# Antibody Fv variants against immunity protein 22

The target is immunity protein 22 from Bacillaceae, possibly a single domain of it: MEKQGMVSIWLGNIKTQNQLEKYVNLTYDEDGESIPSKFFVDFSIDMDETDEDFIEKAVLEEKSDNISALLEGCSYEEIILPKIRGYVNVNKLYNAVILIYNFEYEDLVNSFEDFDYITSTSYLQ

The starting Fv, numbered sequentially along each chain (H: heavy, L: light, target residues unprefixed): VH: QITLKESGPTLVKPTQTLTLTCTFSGFSLSWSSVRFSWIRQPPGKALEWLALIDIDDNVSNNPSLKSRLTVTKDTSKNQVVLTMTNMDPVDTATYYCARNLIFYILAYWGQGTLVTVSS VL: DIQMTQSPSSLSTSVGDRVTITCRASQGINDRLAWYQQKPGKAPKLLIYEASRLNSGVASRFSGSGSGTDFTFTISSLQPEDVATYFCQQGYSSPFTFGQGTKLEIK

The predicted pose of the binder on its target:
Amino acid sequence: MEKQGMVSIWLGNIKTQNQLEKYVNLTYDEDGESIPSKFFVDFSIDMDETDEDFIEKAVLEEKSDNISALLEGCSYEEIILPKIRGYVNVNKLYNAVILIYNFEYEDLVNSFEDFDYITSTSYLQ
Amino acid sequence: QITLKESGPTLVKPTQTLTLTCTFSGFSLSWSSVRFSWIRQPPGKALEWLALIDIDDNVSNNPSLKSRLTVTKDTSKNQVVLTMTNMDPVDTATYYCARNLIFYILAYWGQGTLVTVSS
Amino acid sequence: DIQMTQSPSSLSTSVGDRVTITCRASQGINDRLAWYQQKPGKAPKLLIYEASRLNSGVASRFSGSGSGTDFTFTISSLQPEDVATYFCQQGYSSPFTFGQGTKLEIK
């Protein structure tokens, strides 16, 4: 659901930044209507509850199981990491991250193929 | 530690082209959200947003200055470059480089560089 | 272009007073508004984003409110170090225009 001040976090594996962008980014038909990406379909995310300007994603060169390494350089890193470090257990190697700001995922799909929903937290101080 | 620093000439003659370089460090360009903005401030006046460039080199310019502005990025040197043609005394300002966090939010600013346009 | 009109243009008040600055957009911008503090000779510093969200490391005496076209910035208890010029900026559409600024001084 749309929720200001919340961020939802996914981790996964994908080969390239371009493939991650194709997986996540919305497209538009000839009438200018948004078409949900595969990521939105896979996790049953309602596009109308999100703002595409508030989506961050990255692909790392090397896989990691360290949440601090995976989120290094994301917006509001200094707020997000302290809040989740104590309860998020990363028990796999991941190389890809997706963040949706101002959105609280209601945990409908925990995992789909190569991506896992991890948590939602506040990015407010 | 995220840092940005502007460099370039401090004095430019009317009609000349200004080239400013922003050198940055302390963050990865792998994040899709990273955007660099150029902003200027004439002495004692308001801030004016000039342009931005994203990690894919897509540029958005202030329409009032669009024909005069070019923004490019050299990731191998950690640099963003602003070029502004046909300088005039009214373009005298402090020029800032800033990093956007999420799209428009300018959380990290350089110290700025004063550019004076005069004969 | 979306015009941002701040008021007042200048304000002089006492330490401990509550300060209110307003910003009006020429069209609806949802919550796409930021507030910056700028001290003489320094770059602007982000205080508030998305109309009401406090940036990391910013004192809790600063706050913002509003949506649509009318926005308010508040300092709950003015401190000597808050002497600065304050700017709003809309982030709804390019060009991401700034207000003219409000110069805040202590009597």

All structures and binding effects described here come from computation rather than measurement.

## Step 1: H:W31Q

H:W31Q is predicted to impair binding. The CDR-H1 tryptophan lies against strand residues E56, K57, A58, V97 and L99, along with L71, G73 and C74, and hydrogen-bonds to the E72 backbone. The glutamine variant cannot be placed reliably, so lost nonpolar burial is only a plausible explanation. The starting design stays.

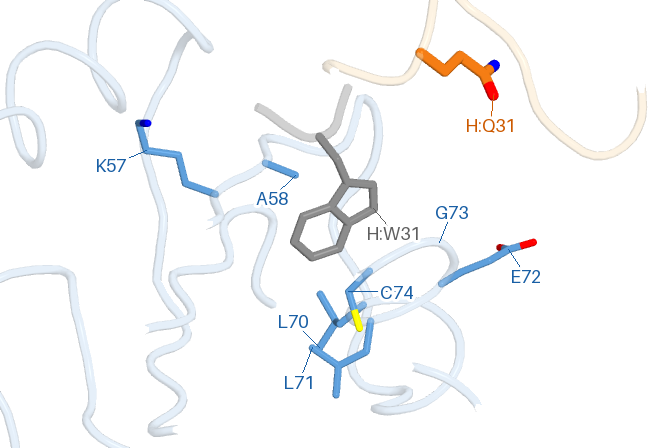
H:W31Q laid onto the earlier pose near K57, A58 and L70 to C74, with the old side chain gray, the new one orange and target residues blue. The close-ups each come from a single predicted structure, whose polar contacts are dashed; the description keeps to bonds found in a majority of the models.

## Step 2: H:I55R

The calculation favors H:I55R. Isoleucine at this CDR-H2 position has no consistent contact with the target, whereas arginine rests against Q17 and forms a salt bridge with E21, both helical residues. A long, positive side chain appears to suit this acidic spot. The variant becomes the best design so far.

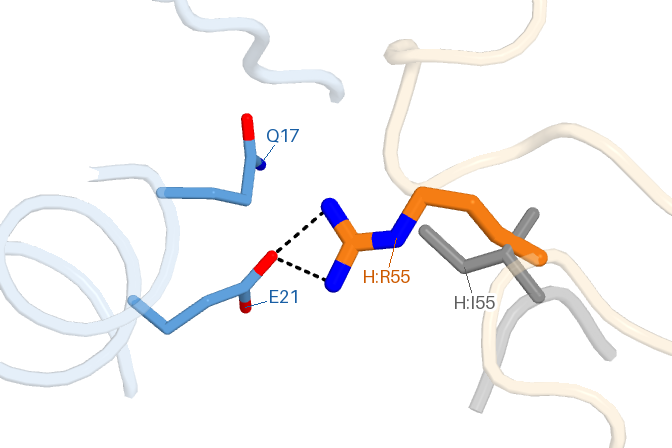
H:I55R beside target residues Q17 and E21.

## Step 3: H:S30R

With H:S30R, the modelled interface improves greatly. The CDR-H1 serine only grazes the target. Arginine lies along A58 and L60 and hydrogen-bonds to the backbone of A69, L70 and E72. Carbonyls exposed where a helix gives way to a loop are good partners for a guanidinium group, which may explain the gain. Elsewhere, H:W31 adds packing against E72, and L:R32 against F54. The mutation is carried forward.

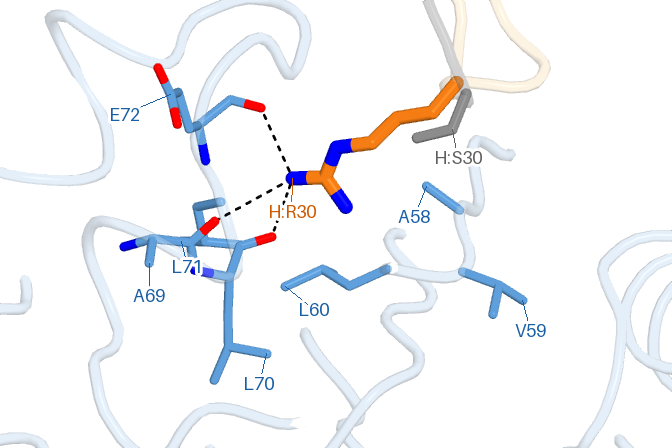
H:S30R with target residues A58 to L60 and A69 to E72.

## Step 4: H:W31F

The H:W31F variant is expected to be a much weaker binder than the best design so far. Phenylalanine keeps most of the tryptophan's neighbors but loses both the packing and the backbone hydrogen bond with E72. It has no ring NH to donate, and aromatic character alone seems insufficient here. Tryptophan is retained.

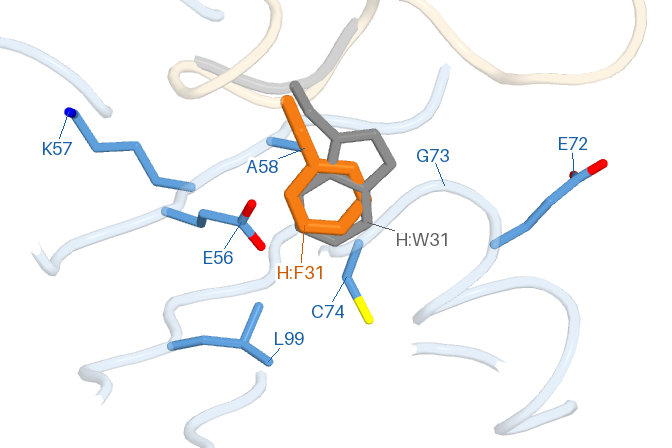
H:W31F among target residues E56 to A58, E72 to C74 and L99.

## Step 5: H:R55K

H:R55K is disfavored by the calculation. Lysine still meets Q17, but the E21 salt bridge disappears, as does the packing of H:W31 against E72. Since the charge is unchanged, arginine's reach and hydrogen-bonding geometry probably matter. The mutation is dropped.

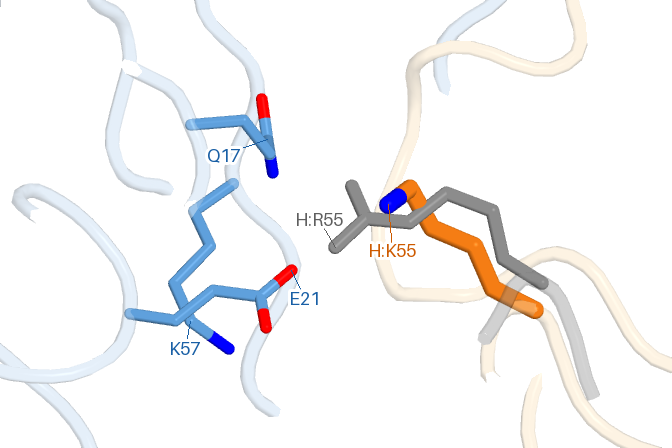
H:R55K near target residues Q17, E21 and K57.

## Step 6: H:R55S

The modelled interface deteriorates with H:R55S. Serine gives up both Q17 and E21, presumably because it is too short, and a new contact between L:R32 and D53 does not make up the difference. Arginine remains in place.

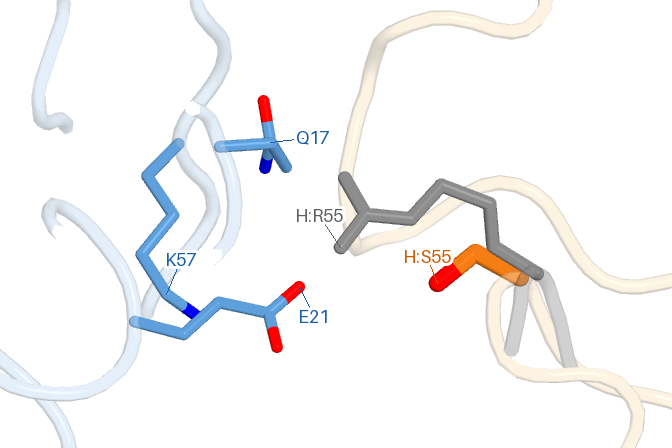
H:R55S with Q17, E21 and K57 of the target.

## Step 7: H:W31L

H:W31L is predicted to impair binding severely. Of the tryptophan's broad site, leucine touches only A58, G73 and C74, and it cannot hydrogen-bond to E72. The adjacent H:R30 also loses its bond to the L70 backbone. Hydrophobicity apparently cannot substitute for the indole's shape and donor group, and the mutation is set aside.

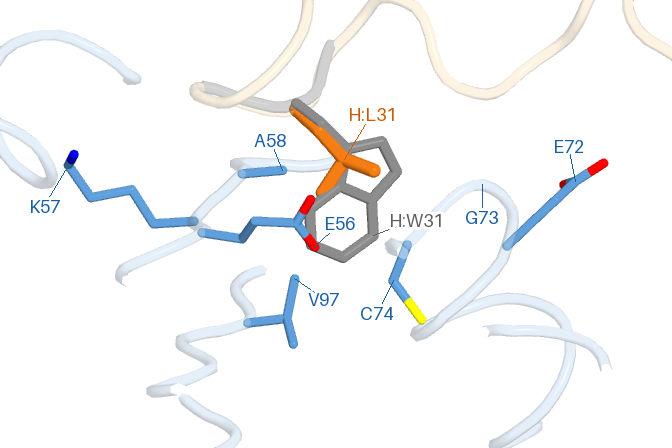
H:W31L amid target residues E56 to A58, E72 to C74 and V97.

## Step 8: H:S33G

The calculation strongly disfavors H:S33G. This CDR-H1 serine sits against E56 and hydrogen-bonds to it, while glycine makes no lasting contact. H:F103 and L:R32 also lose packing with F54. The missing hydroxyl is a likely cause, perhaps compounded by a more flexible loop. Serine stays.

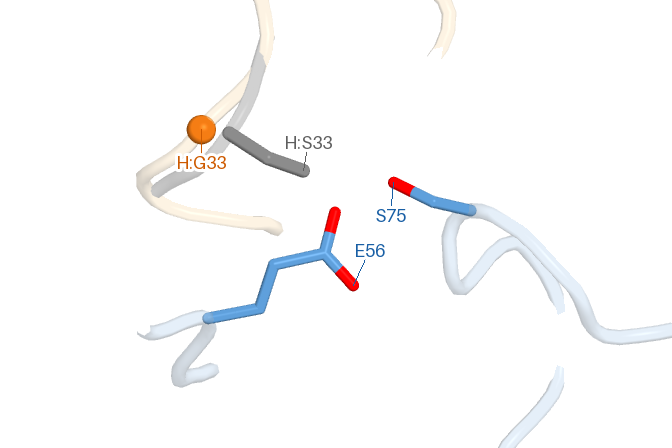
H:S33G next to target residues E56 and S75.

## Step 9: H:I105E

H:I105E is predicted to improve binding. The CDR-H3 isoleucine only brushes F54 and Y76, whereas glutamate hydrogen-bonds to Y76, whose hydroxyl is a natural partner for a carboxylate. Nearby, H:I102 takes over from H:L101 in making a backbone hydrogen bond to S75, and H:F103 trades D53 for Y76. L:R32 loses its salt bridge with D51. The net gain may reflect these adjustments as well as the new bond. The mutation joins the best design so far.

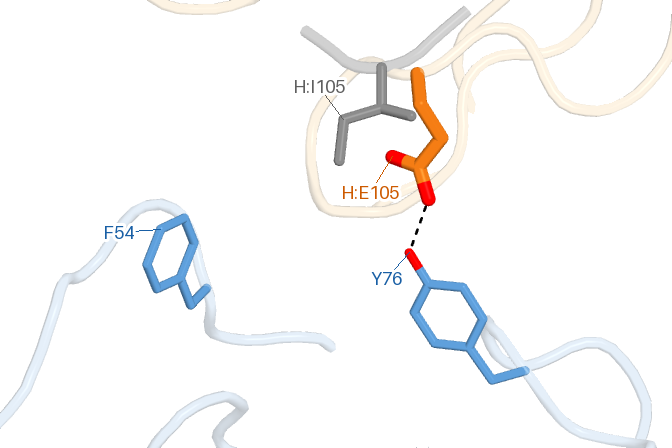
H:I105E with target residues F54 and Y76.

## Step 10: L:R53N

L:R53N is expected to give a stronger binder. In CDR-L2, arginine hydrogen-bonds to Q4; asparagine bonds to Y123 instead and keeps the contact with L124. H:I102 also comes to rest against E56. A compact amide may fit the target's C-terminal loop better, though an exchange of hydrogen bonds does not by itself explain the gain. The mutation is kept.

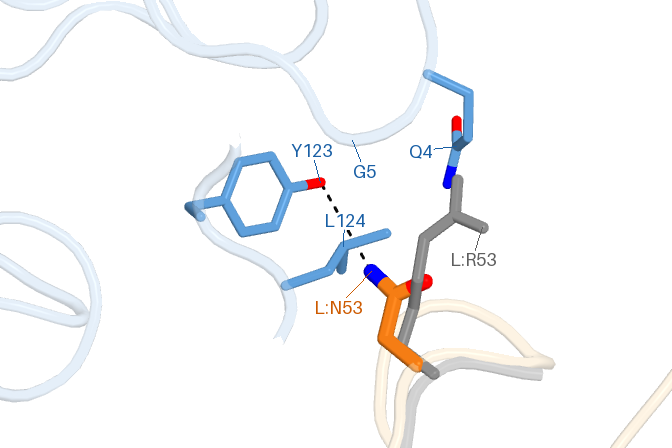
L:R53N near target residues Q4, G5, Y123 and L124.

## Step 11: H:S33D

With H:S33D, the modelled interface deteriorates sharply. Aspartate gains a hydrogen bond to S75 but replaces serine's bond to E56 with a negative charge close to that carboxylate. Repulsion probably adds to the cost of losing the hydroxyl. The contact of H:I102 with E56 and the bond from L:N53 to Y123 also vanish. The mutation is not kept.

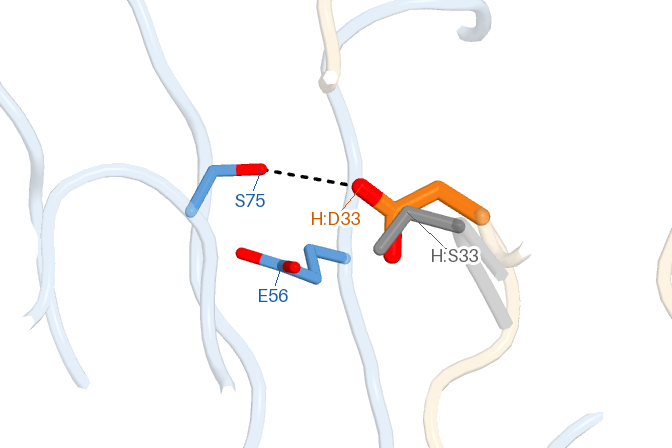
H:S33D beside E56 and S75 of the target.

## Step 12: H:W31S

A weaker binder is expected from H:W31S. Serine touches and hydrogen-bonds to E56 but leaves the rest of the tryptophan's site, and H:R30 loses its bond to L70. New contacts from H:S28 to E72 and H:S33 to S75 may soften the loss. The penalty is smaller than phenylalanine or leucine incurs in an earlier background, so it does not simply track side-chain size. Tryptophan stays.

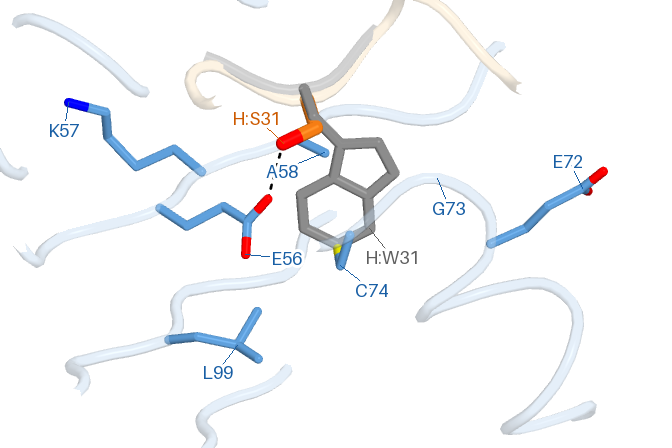
H:W31S with target residues E56 to A58, E72 to C74 and L99.

## Step 13: H:I102G

H:I102G is heavily disfavored by the calculation. This CDR-H3 isoleucine nestles among F54, E56, S75, Y76 and Y101, while glycine merely skims S75 and Y76. The pose shifts: H:R35 engages E56 and S75, but H:R30 loses its hold on A58, L70 and E72. This suggests that isoleucine helps position the whole Fv, and it is retained.

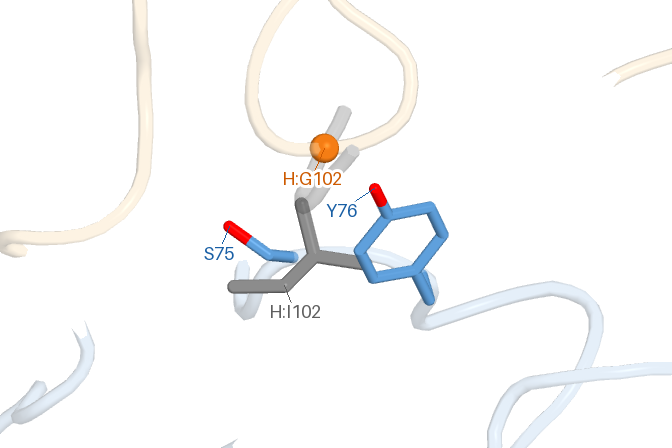
H:I102G near target residues S75 and Y76, with the old binder laid onto the new pose.

## Step 14: H:S33N

H:S33N is predicted to impair binding greatly. Asparagine, like serine, touches and hydrogen-bonds to E56, and it adds a bond to S75, so its own contacts do not explain the result. As with aspartate, H:I102 loses E56 and L:N53 loses its bond to Y123, hinting that extra bulk disturbs the wider fit. The design keeps serine.

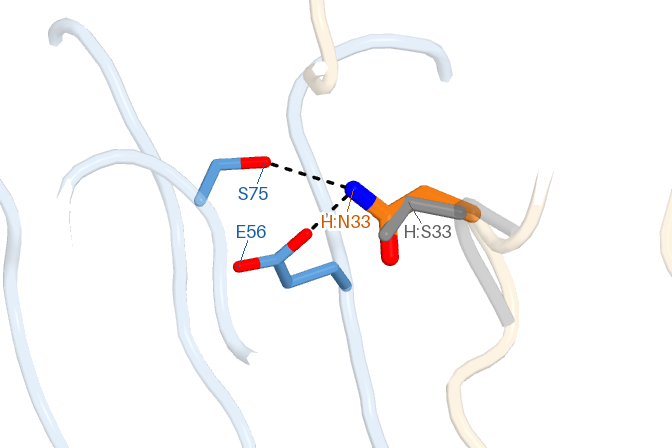
H:S33N alongside target residues E56 and S75.

## Step 15: H:I102R

H:I102R is expected to make a far weaker binder. No dependable pose emerges, so the arginine's contacts are unknown. A long, charged side chain plausibly fits poorly in the largely aromatic site that isoleucine occupies. The mutation is discarded.

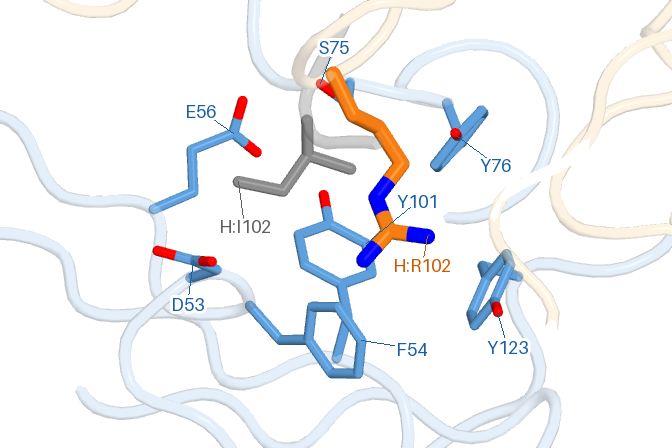
H:I102R laid onto the earlier pose among target residues D53, F54, E56, S75, Y76, Y101 and Y123.

## Step 16: H:Y108F

H:Y108F leaves predicted binding about the same. The CDR-H3 tyrosine has only a glancing contact with E78, and phenylalanine has no persistent partner on the target. The hydroxyl seems to contribute little, and the best design so far is unchanged.

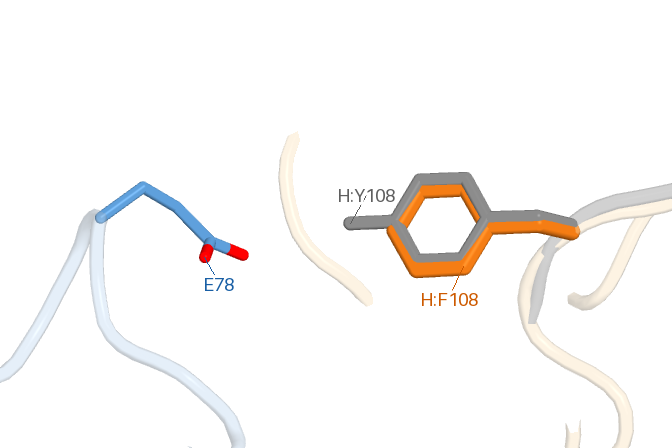
H:Y108F near target residue E78.

## Step 17: H:Y108H

The calculation is essentially indifferent to H:Y108H. Histidine does not engage the target where tyrosine grazes E78. The contact of H:I102 with E56 and the bond from L:N53 to Y123 disappear without evident cost, so those losses alone are unlikely to explain the penalties at H:S33. Tyrosine stays.

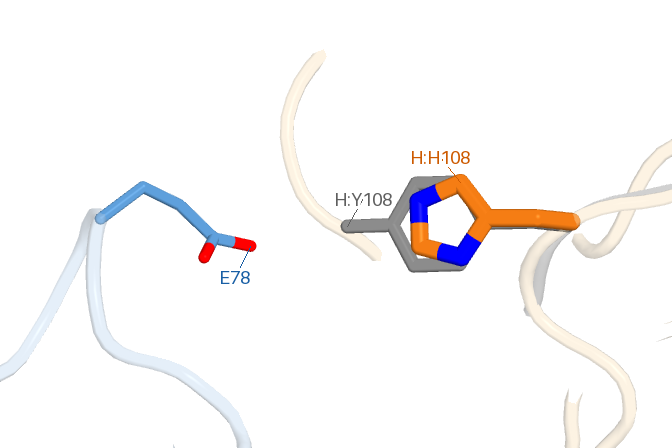
H:Y108H with E78 of the target.

## Final design: H:S30R/H:I55R/H:I105E/L:R53N

The best design overall is the one from step 10. It is expected to be a much stronger binder than the start, and its interface is modelled with confidence.

Its sequence: VH: QITLKESGPTLVKPTQTLTLTCTFSGFSLRWSSVRFSWIRQPPGKALEWLALIDRDDNVSNNPSLKSRLTVTKDTSKNQVVLTMTNMDPVDTATYYCARNLIFYELAYWGQGTLVTVSS VL: DIQMTQSPSSLSTSVGDRVTITCRASQGINDRLAWYQQKPGKAPKLLIYEASNLNSGVASRFSGSGSGTDFTFTISSLQPEDVATYFCQQGYSSPFTFGQGTKLEIK

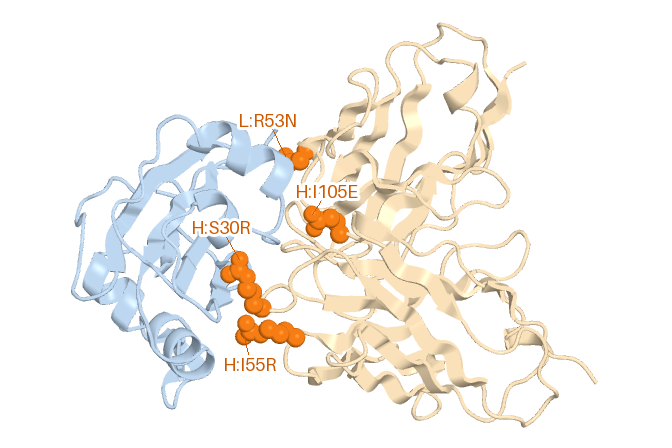
The whole final complex, with the target pale blue, the binder pale orange and side chains that differ from the start as orange spheres.

## What this target wants from a binder

The predictions favor an interface built on CDR-H1 and CDR-H3. In CDR-H1, H:R30 brings the largest gain, reaching the backbone of A69, L70 and E72. H:W31 provides a broad ring between the target's strands and the E72 to C74 loop, plus a hydrogen-bond donor. H:S33 offers E56 a small hydroxyl side chain. In CDR-H3, the branched, nonpolar H:I102 suits the site lined by F54, Y76 and Y101. H:F103 shares that aromatic surface, though no mutation tests it.

Around this core, the calculation prefers specific polar partners: H:R55 for E21, H:E105 for Y76 and L:N53 for Y123. H:Y108 tolerates phenylalanine or histidine without benefit.

The predictions argue against replacing H:W31, even with another aromatic such as phenylalanine, and against glycine, aspartate or asparagine at H:S33. They also disfavor glycine or arginine at H:I102, and lysine or shorter side chains at H:R55, where positive charge alone does not preserve the salt bridge.